The target is a bacterial YdhG-like domain-containing protein: MLPIHEVESFLKYTPSPLQDIVFELRNLIAEVASDAVEVVRWGGLSYFHEGRGGIVSAGICQIGVHEGYVRLDFIHGAFLSDPKHLLEGNQKAKRYVRIRSYEEAPWGDLKQLIEESSRFDPRSLQFKD

The starting antibody Fv, numbered sequentially along each chain, is: VH: QVQLQESGPGLVKPSETLSLTCTVSGFSIRLNEWHWVRQAPGKGLEWLGVIDNSGRTTYNTPFTSRLTISVDTSKNQFSLKLSSVTAADTAVYYCARLYNFDDDHWGQGTLVTVSS VL: EIVLTQSPDFQSVTPKEKVTITCRASQSIFDDLHWYQQKPDQSPKLLIKHAGTLQSGIPSRFSGSGSGTDFTLTINSLEAEDAATYYCQQFDNPPVTFGQGTKLEIK

Predicted structure:
């Protein structure tokens, strides 16, 4: 995980309510994927397993800040169990969750998604053409 | 709608510094990362480097000693300086927000010729 | 650095034919392979993202497939305006790299 001052620099212009969401997501990721590498890349906080590949191919998730919400992207989201239908998107693999409120966010379900994504190894998958 | 526009001198003498500015409109430069890509005449696309919202840069290896990318948040601009140029640095220079799970945006490109 | 190798470098094609362009990555990049079209004196234009997702506003005759190391761009019924140079691109691992390009010309 990056030093806190580097994350604070990344969030310098982010409204305080959205910063709270980002820090909580960071706490969840640190809890379930403690060996994940965190980098500031592509305008977001990206998380991946070093040694499995790059930030996308070995990706766990990405935290991006948007106007009015935080978006948690799951690069391999189509392959995750999502019984409460929290995942949005219709791309081949990528899915995401938009989080607008700290108080209303489904933190338990988000933690489960992050944990499942951390265990997922896409290197044995084939995509349908 | 995000728009990017390159500006700067189109002619630079050998051994001097190439300096370009990209003006971003429709989006705050503080909220993303911004790239420079170039294309020599008749050649392919070559990535030069990127600057993020905290001012961190990553440069392509051949350029690490000559390339500086910087940001001016008050003007919503980011800039490129390439020192010690030669004729091999003659190219069209693009500023861009490359694809990052959403979309991409490219400037129109500006030709910089390195000639005595 | 991830090297992207395209094939062919050049192809002269007849309108309405099917055209296939390949891109091979030097290591697995999952689906982080994007296709760009560049017409003369224009900036690159995104056609396909994440190997197979068609960008909004791009004609359906364009499609992409593949994962891991081997990727394909297909133009099902070539039109005259498709004469351009095509690049694959990845940003799974820095640096950003592009394929060397494939130039399509109309006979």

All structures and effects are computed predictions, with no laboratory measurement behind them.

As modelled, L:Phe91 to Tyr is a gain for binding (L: and H: mark the light and heavy chains; target residues have no prefix). This CDR-L3 ring keeps its contact with Trp42 and, along with L:Pro94, now reaches Arg41, which may contribute. The variant becomes the parent sequence.

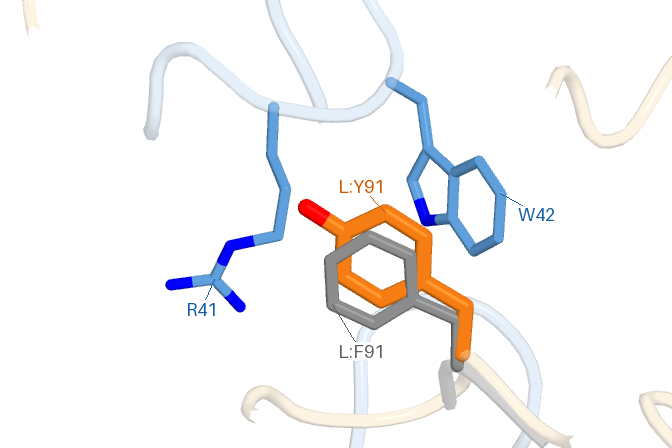
L:Phe91 to Tyr beside Arg41 and Trp42, with the old side chain gray, the new one orange and target residues blue. In every panel, a dashed line is a polar contact in that particular model; the text counts only contacts that most of the models share.

Consider H:Arg30 to Ile with L:Tyr91 to Lys, which is predicted to leave binding about the same. Isoleucine preserves the CDR-H1 contact with Tyr13, while lysine keeps Trp42 but loses Arg41, suggesting that this Arg41 contact is dispensable. The parent sequence stays.

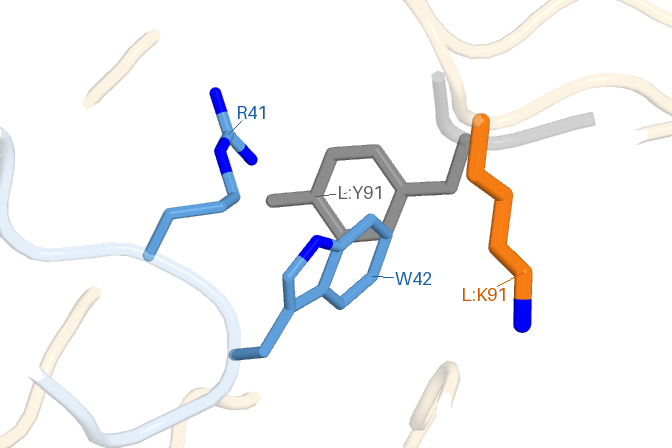
L:Tyr91 to Lys beside Arg41 and Trp42.

The variant with H:Leu31 to Arg, H:Tyr99 to Asn and H:Asn100 to Pro, set against the parent sequence, is a stronger predicted binder. H:Arg31 hydrogen-bonds to the Tyr13 backbone, whereas leucine only grazes the target. In CDR-H3, both positions stay against Trp42; H:Asn99 adds a hydrogen bond to its backbone, and H:Pro100 adds Val56 contact and a main-chain bond to Lys94. H:Glu33 also gains a salt bridge with Arg41. Proline may stiffen the loop, but the contributions cannot be separated. All three replacements carry forward.

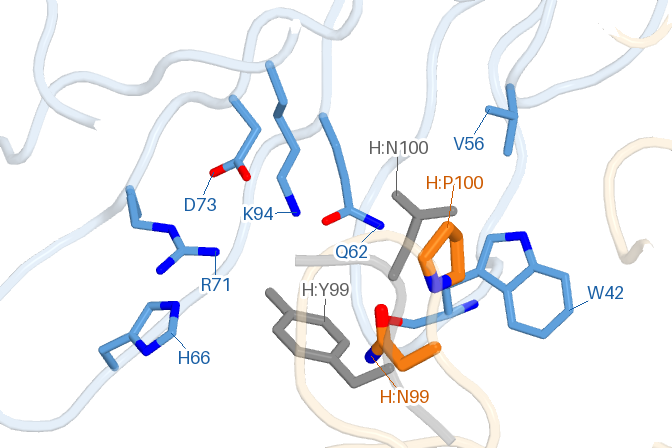
H:Asn100 to Pro and H:Tyr99 to Asn near Trp42, Val56 and Lys94.

By prediction, H:Asn32 to Leu with L:Tyr91 to Arg is a loss for binding. The first position remains peripheral and the second still meets Trp42, but H:Phe101 loses that tryptophan. New contacts with Lys94 apparently do not compensate.

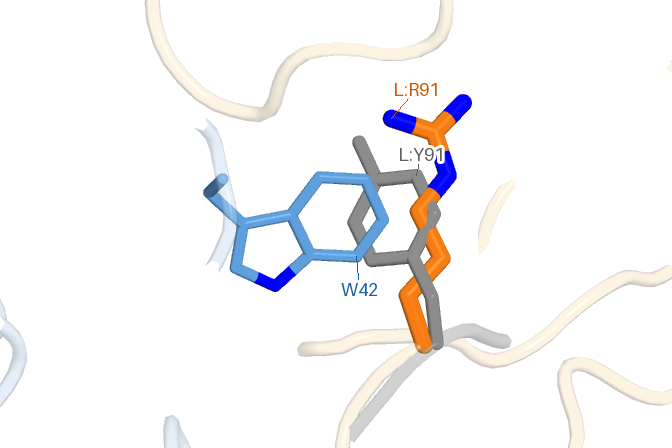
L:Tyr91 to Arg beside Trp42.

Consider H:His35 to Tyr with H:Arg56 to Tyr, which is expected to worsen binding. H:Tyr35 trades packing against Trp42 for a hydrogen bond, and in CDR-H2, H:Tyr56 loses arginine's faint contacts with Glu6 and Val40. Removing a positive charge near Glu6 may be part of the cost.

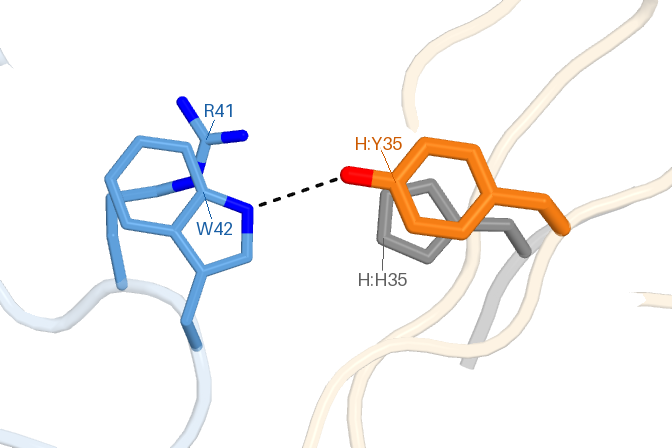
H:His35 to Tyr beside Arg41 and Trp42.

The variant with H:Arg30 to Trp and H:Asn32 to Trp is a weaker modelled binder than the parent sequence. H:Trp30 retains Tyr13, and H:Trp32 rests against Trp42 and Gly43, which asparagine only brushes. The contacts do not explain the decline.

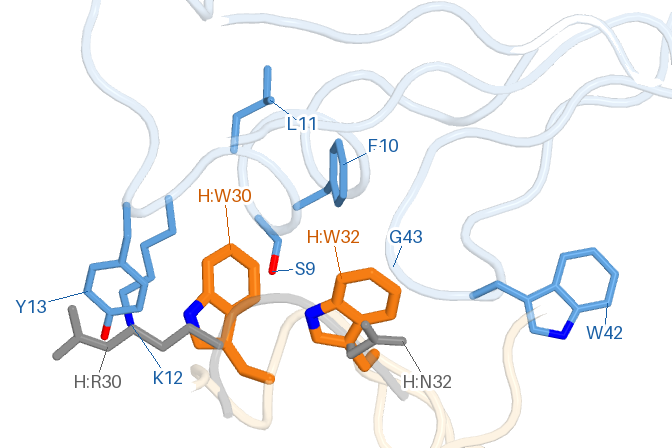
H:Arg30 to Trp and H:Asn32 to Trp near Tyr13, Trp42 and Gly43.

As computed, H:Arg30 to Glu is a loss for binding. The Tyr13 contact disappears, H:His35 leaves Trp42, and H:Phe101 loses Arg71 and Asp73. A negative charge here seems to unsettle the interface beyond its own site.

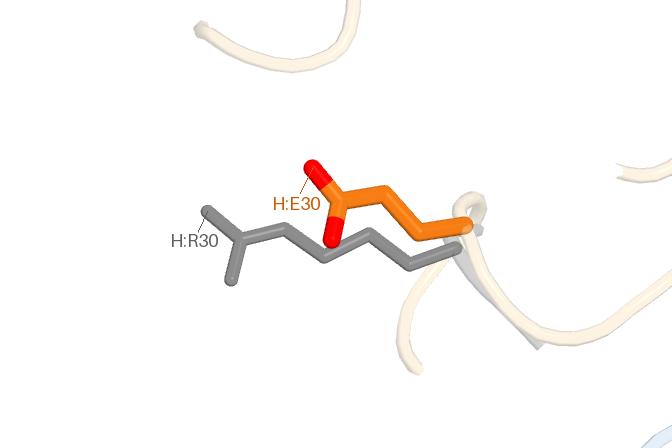
H:Arg30 to Glu, with the old binder laid onto the new pose and no target residue close enough to draw.

Consider H:Glu33 to Leu with H:Phe101 to Leu, which is predicted to worsen binding greatly. H:Leu33 still touches Trp42 but can form neither the Arg41 salt bridge nor the hydrogen bond to the Trp42 backbone. H:Leu101 scarcely reaches the target, whereas phenylalanine lies against Trp42, Gln62, Asp73 and Ile75. Either loss could dominate.

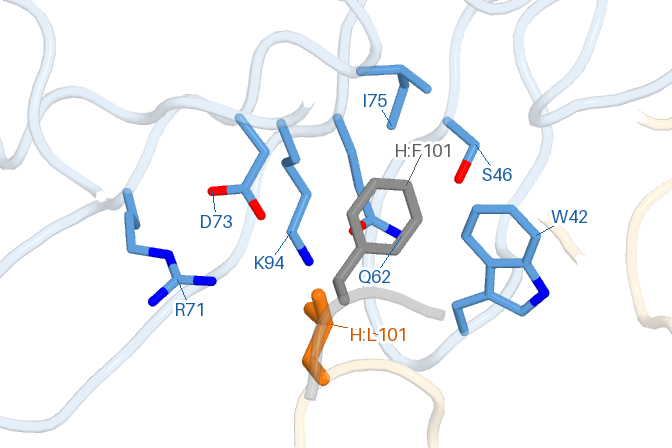
H:Phe101 to Leu among Trp42, Gln62, Asp73 and Ile75.

The H:Glu33 to Tyr variant, set against the parent sequence, is a far weaker predicted binder. Tyrosine spreads from Val40 to Gly43 and hydrogen-bonds to the Val40 and Arg41 backbone, but gives up the salt bridge and the Trp42 backbone bond. This single replacement suggests that the carboxylate matters more than broad contact.

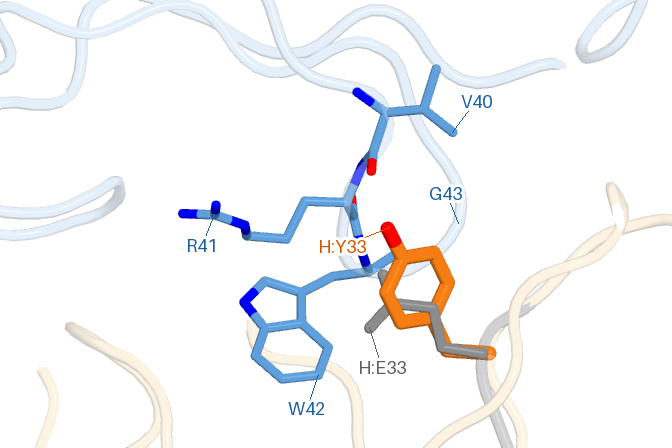
H:Glu33 to Tyr beside Val40, Arg41, Trp42 and Gly43.

As modelled, H:Arg30 to Asn makes little difference to binding. Asparagine meets Tyr13 as arginine does, so a positive charge appears unnecessary here. The parent sequence is retained.

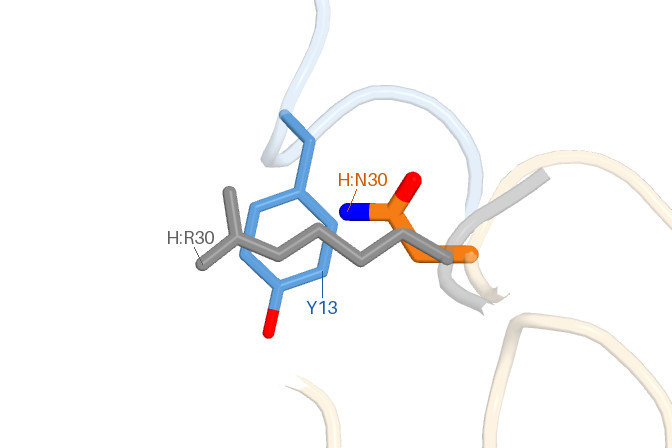
H:Arg30 to Asn beside Tyr13.

Consider L:Tyr91 to Glu, L:Asp92 to Ser and L:Val96 to Ile, which together are expected to worsen binding. Aspartate makes a web of hydrogen bonds along the Gly54 to Ser57 loop, which the shorter serine only skims. L:Glu91 and L:Ile96 also draw away from Trp42, and the pose shifts. The lost network is a plausible cause, though not an isolated one.

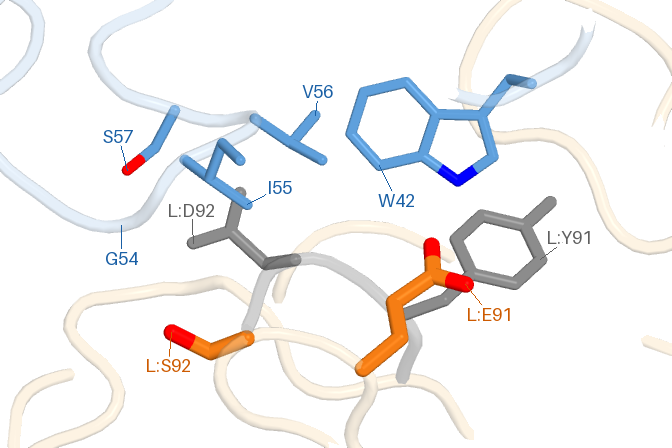
L:Asp92 to Ser and L:Tyr91 to Glu near Trp42 and the Gly54 to Ser57 loop.

The variant with H:Asp102 to Trp and L:Asn93 to Tyr is a stronger computed binder than the parent sequence. Both original residues hardly engage the target. H:Trp102 now leans on His66, while L:Tyr93 covers Gly53 and Gly54 and hydrogen-bonds to the Gly54 backbone. Glycines leave the main chain exposed, which may suit a flat ring. Both replacements carry forward, their separate shares unknown.

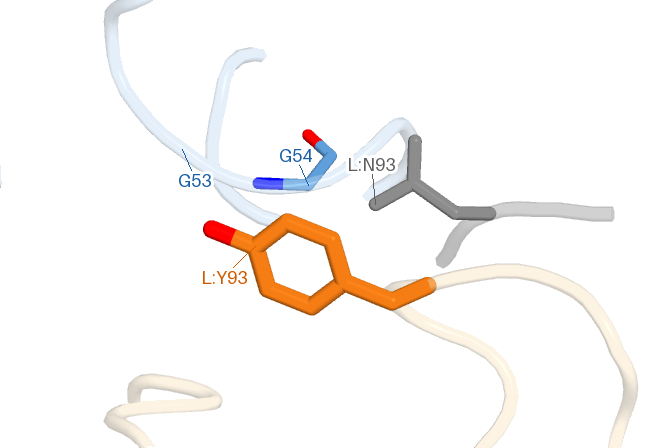
L:Asn93 to Tyr beside Gly53 and Gly54.

By prediction, combining H:Arg30 to Gln, H:Phe101 to Trp and L:Asp92 to Pro is a loss for binding. Glutamine leaves Tyr13, and proline, lacking both a carboxylate and a backbone NH, drops the hydrogen bonds to Ile55, Val56 and Ser57. H:Trp101 additionally reaches Cys61 and Phe74, but the pose shifts and H:Trp102 loses His66.

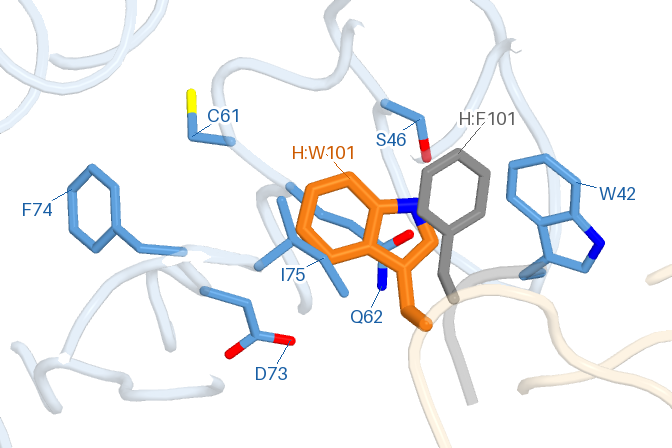
H:Phe101 to Trp near Trp42, Cys61, Phe74 and Ile75, with the old binder laid onto the new pose.

Consider L:Asp31 to Gly, L:Asp32 to Asn and L:Thr53 to Arg, which together worsen modelled binding. In CDR-L1, glycine loses slight contacts with Ala93 and Phe127, while asparagine keeps Val56. In CDR-L2, arginine loosens the contact with Gln91. CDR-H3 also loses its main-chain bonds to Arg71 and Lys94. All three replacements make the binder more positive, which may be unfavorable near Lys92 and Lys94.

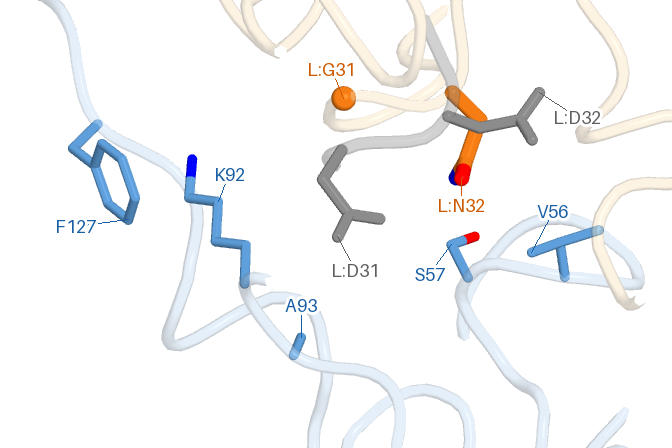
L:Asp32 to Asn and L:Asp31 to Gly near Val56, Lys92, Ala93 and Phe127.

The variant with H:Asn32 to Leu, L:His50 to Leu and L:Tyr91 to Leu, set against the parent sequence, is a far weaker predicted binder. H:Leu32 stays marginal, while L:Leu50 and L:Leu91 exchange glancing contacts for packing against Lys94 and Trp42, respectively. L:Pro94 loses Ile55, but the contacts do not account for so large a drop.

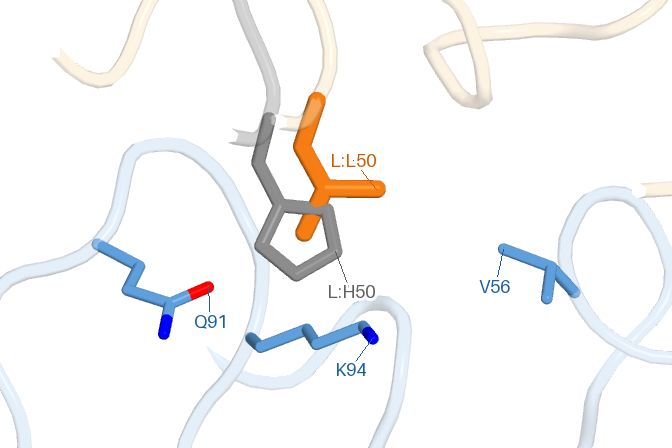
L:His50 to Leu beside Val56, Gln91 and Lys94.

As computed, combining H:Asn99 to Tyr, H:Phe101 to Leu and L:Asp92 to Leu is a loss for binding. H:Tyr99 loses Trp42, H:Leu101 exchanges phenylalanine's broad contacts for Ile55, and L:Leu92 forfeits the hydrogen bonds to the loop around Val56. The pose shifts and the H:Glu33 salt bridge breaks, consistent with several anchors being removed at once.

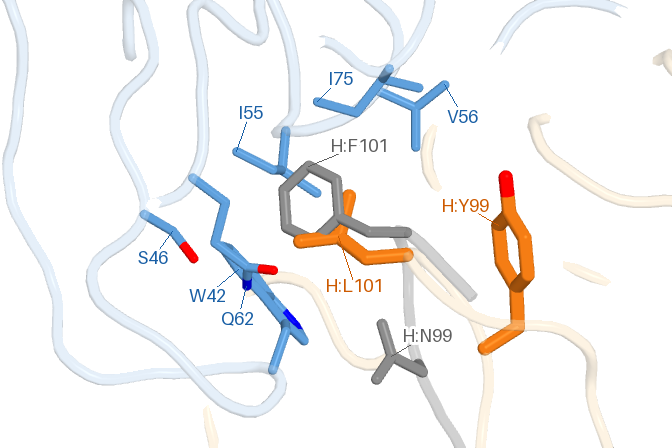
H:Phe101 to Leu and H:Asn99 to Tyr near Trp42, Ile55 and Ile75, with the old binder laid onto the new pose.

The best design carries H:Arg31, H:Asn99, H:Pro100, H:Trp102, L:Tyr91 and L:Tyr93, has a confidently modelled interface, and is predicted to bind far better than the start: VH: QVQLQESGPGLVKPSETLSLTCTVSGFSIRRNEWHWVRQAPGKGLEWLGVIDNSGRTTYNTPFTSRLTISVDTSKNQFSLKLSSVTAADTAVYYCARLNPFWDDHWGQGTLVTVSS VL: EIVLTQSPDFQSVTPKEKVTITCRASQSIFDDLHWYQQKPDQSPKLLIKHAGTLQSGIPSRFSGSGSGTDFTLTINSLEAEDAATYYCQQYDYPPVTFGQGTKLEIK

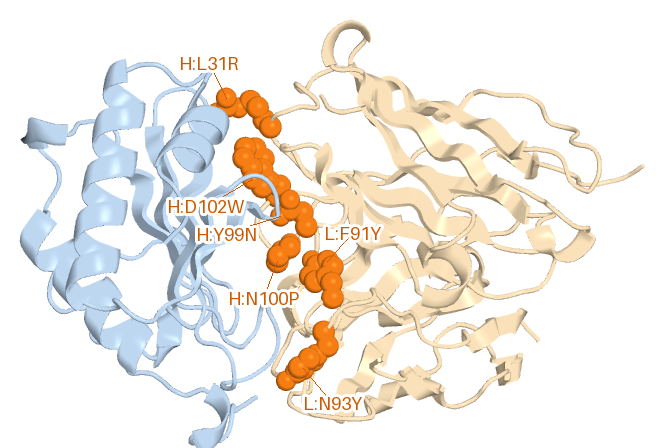
The final complex, with the target pale blue, the binder pale orange and side chains that differ from the start as orange spheres.

The predictions favor a binder that surrounds Trp42 and holds the Gly53 to Ser57 loop. The clearest preference is for an acidic side chain at H:Glu33, which pairs with Arg41 and hydrogen-bonds to Trp42. Beside it, the favored CDR-H3 has a small polar H:Asn99, a rigid H:Pro100, and aromatic rings at H:Phe101, between Trp42 and Ile75, and H:Trp102, against His66. On the loop, the predictions favor the hydrogen-bonding carboxylate of L:Asp92 and the ring of L:Tyr93, with tyrosine preferred over phenylalanine at neighboring L:Tyr91. Most of these preferences rest on combined replacements. H:Arg30 can give way to asparagine, which keeps the Tyr13 contact.

The predictions disfavor glutamate in place of H:Arg30, removal of the H:Glu33 carboxylate, and the tested combinations that replace H:Phe101 or L:Asp92 or make CDR-L1 and CDR-L2 more positive. Added contact alone is a poor guide: larger or more hydrophobic side chains around Trp42 often touch more of the target while predicted binding falls.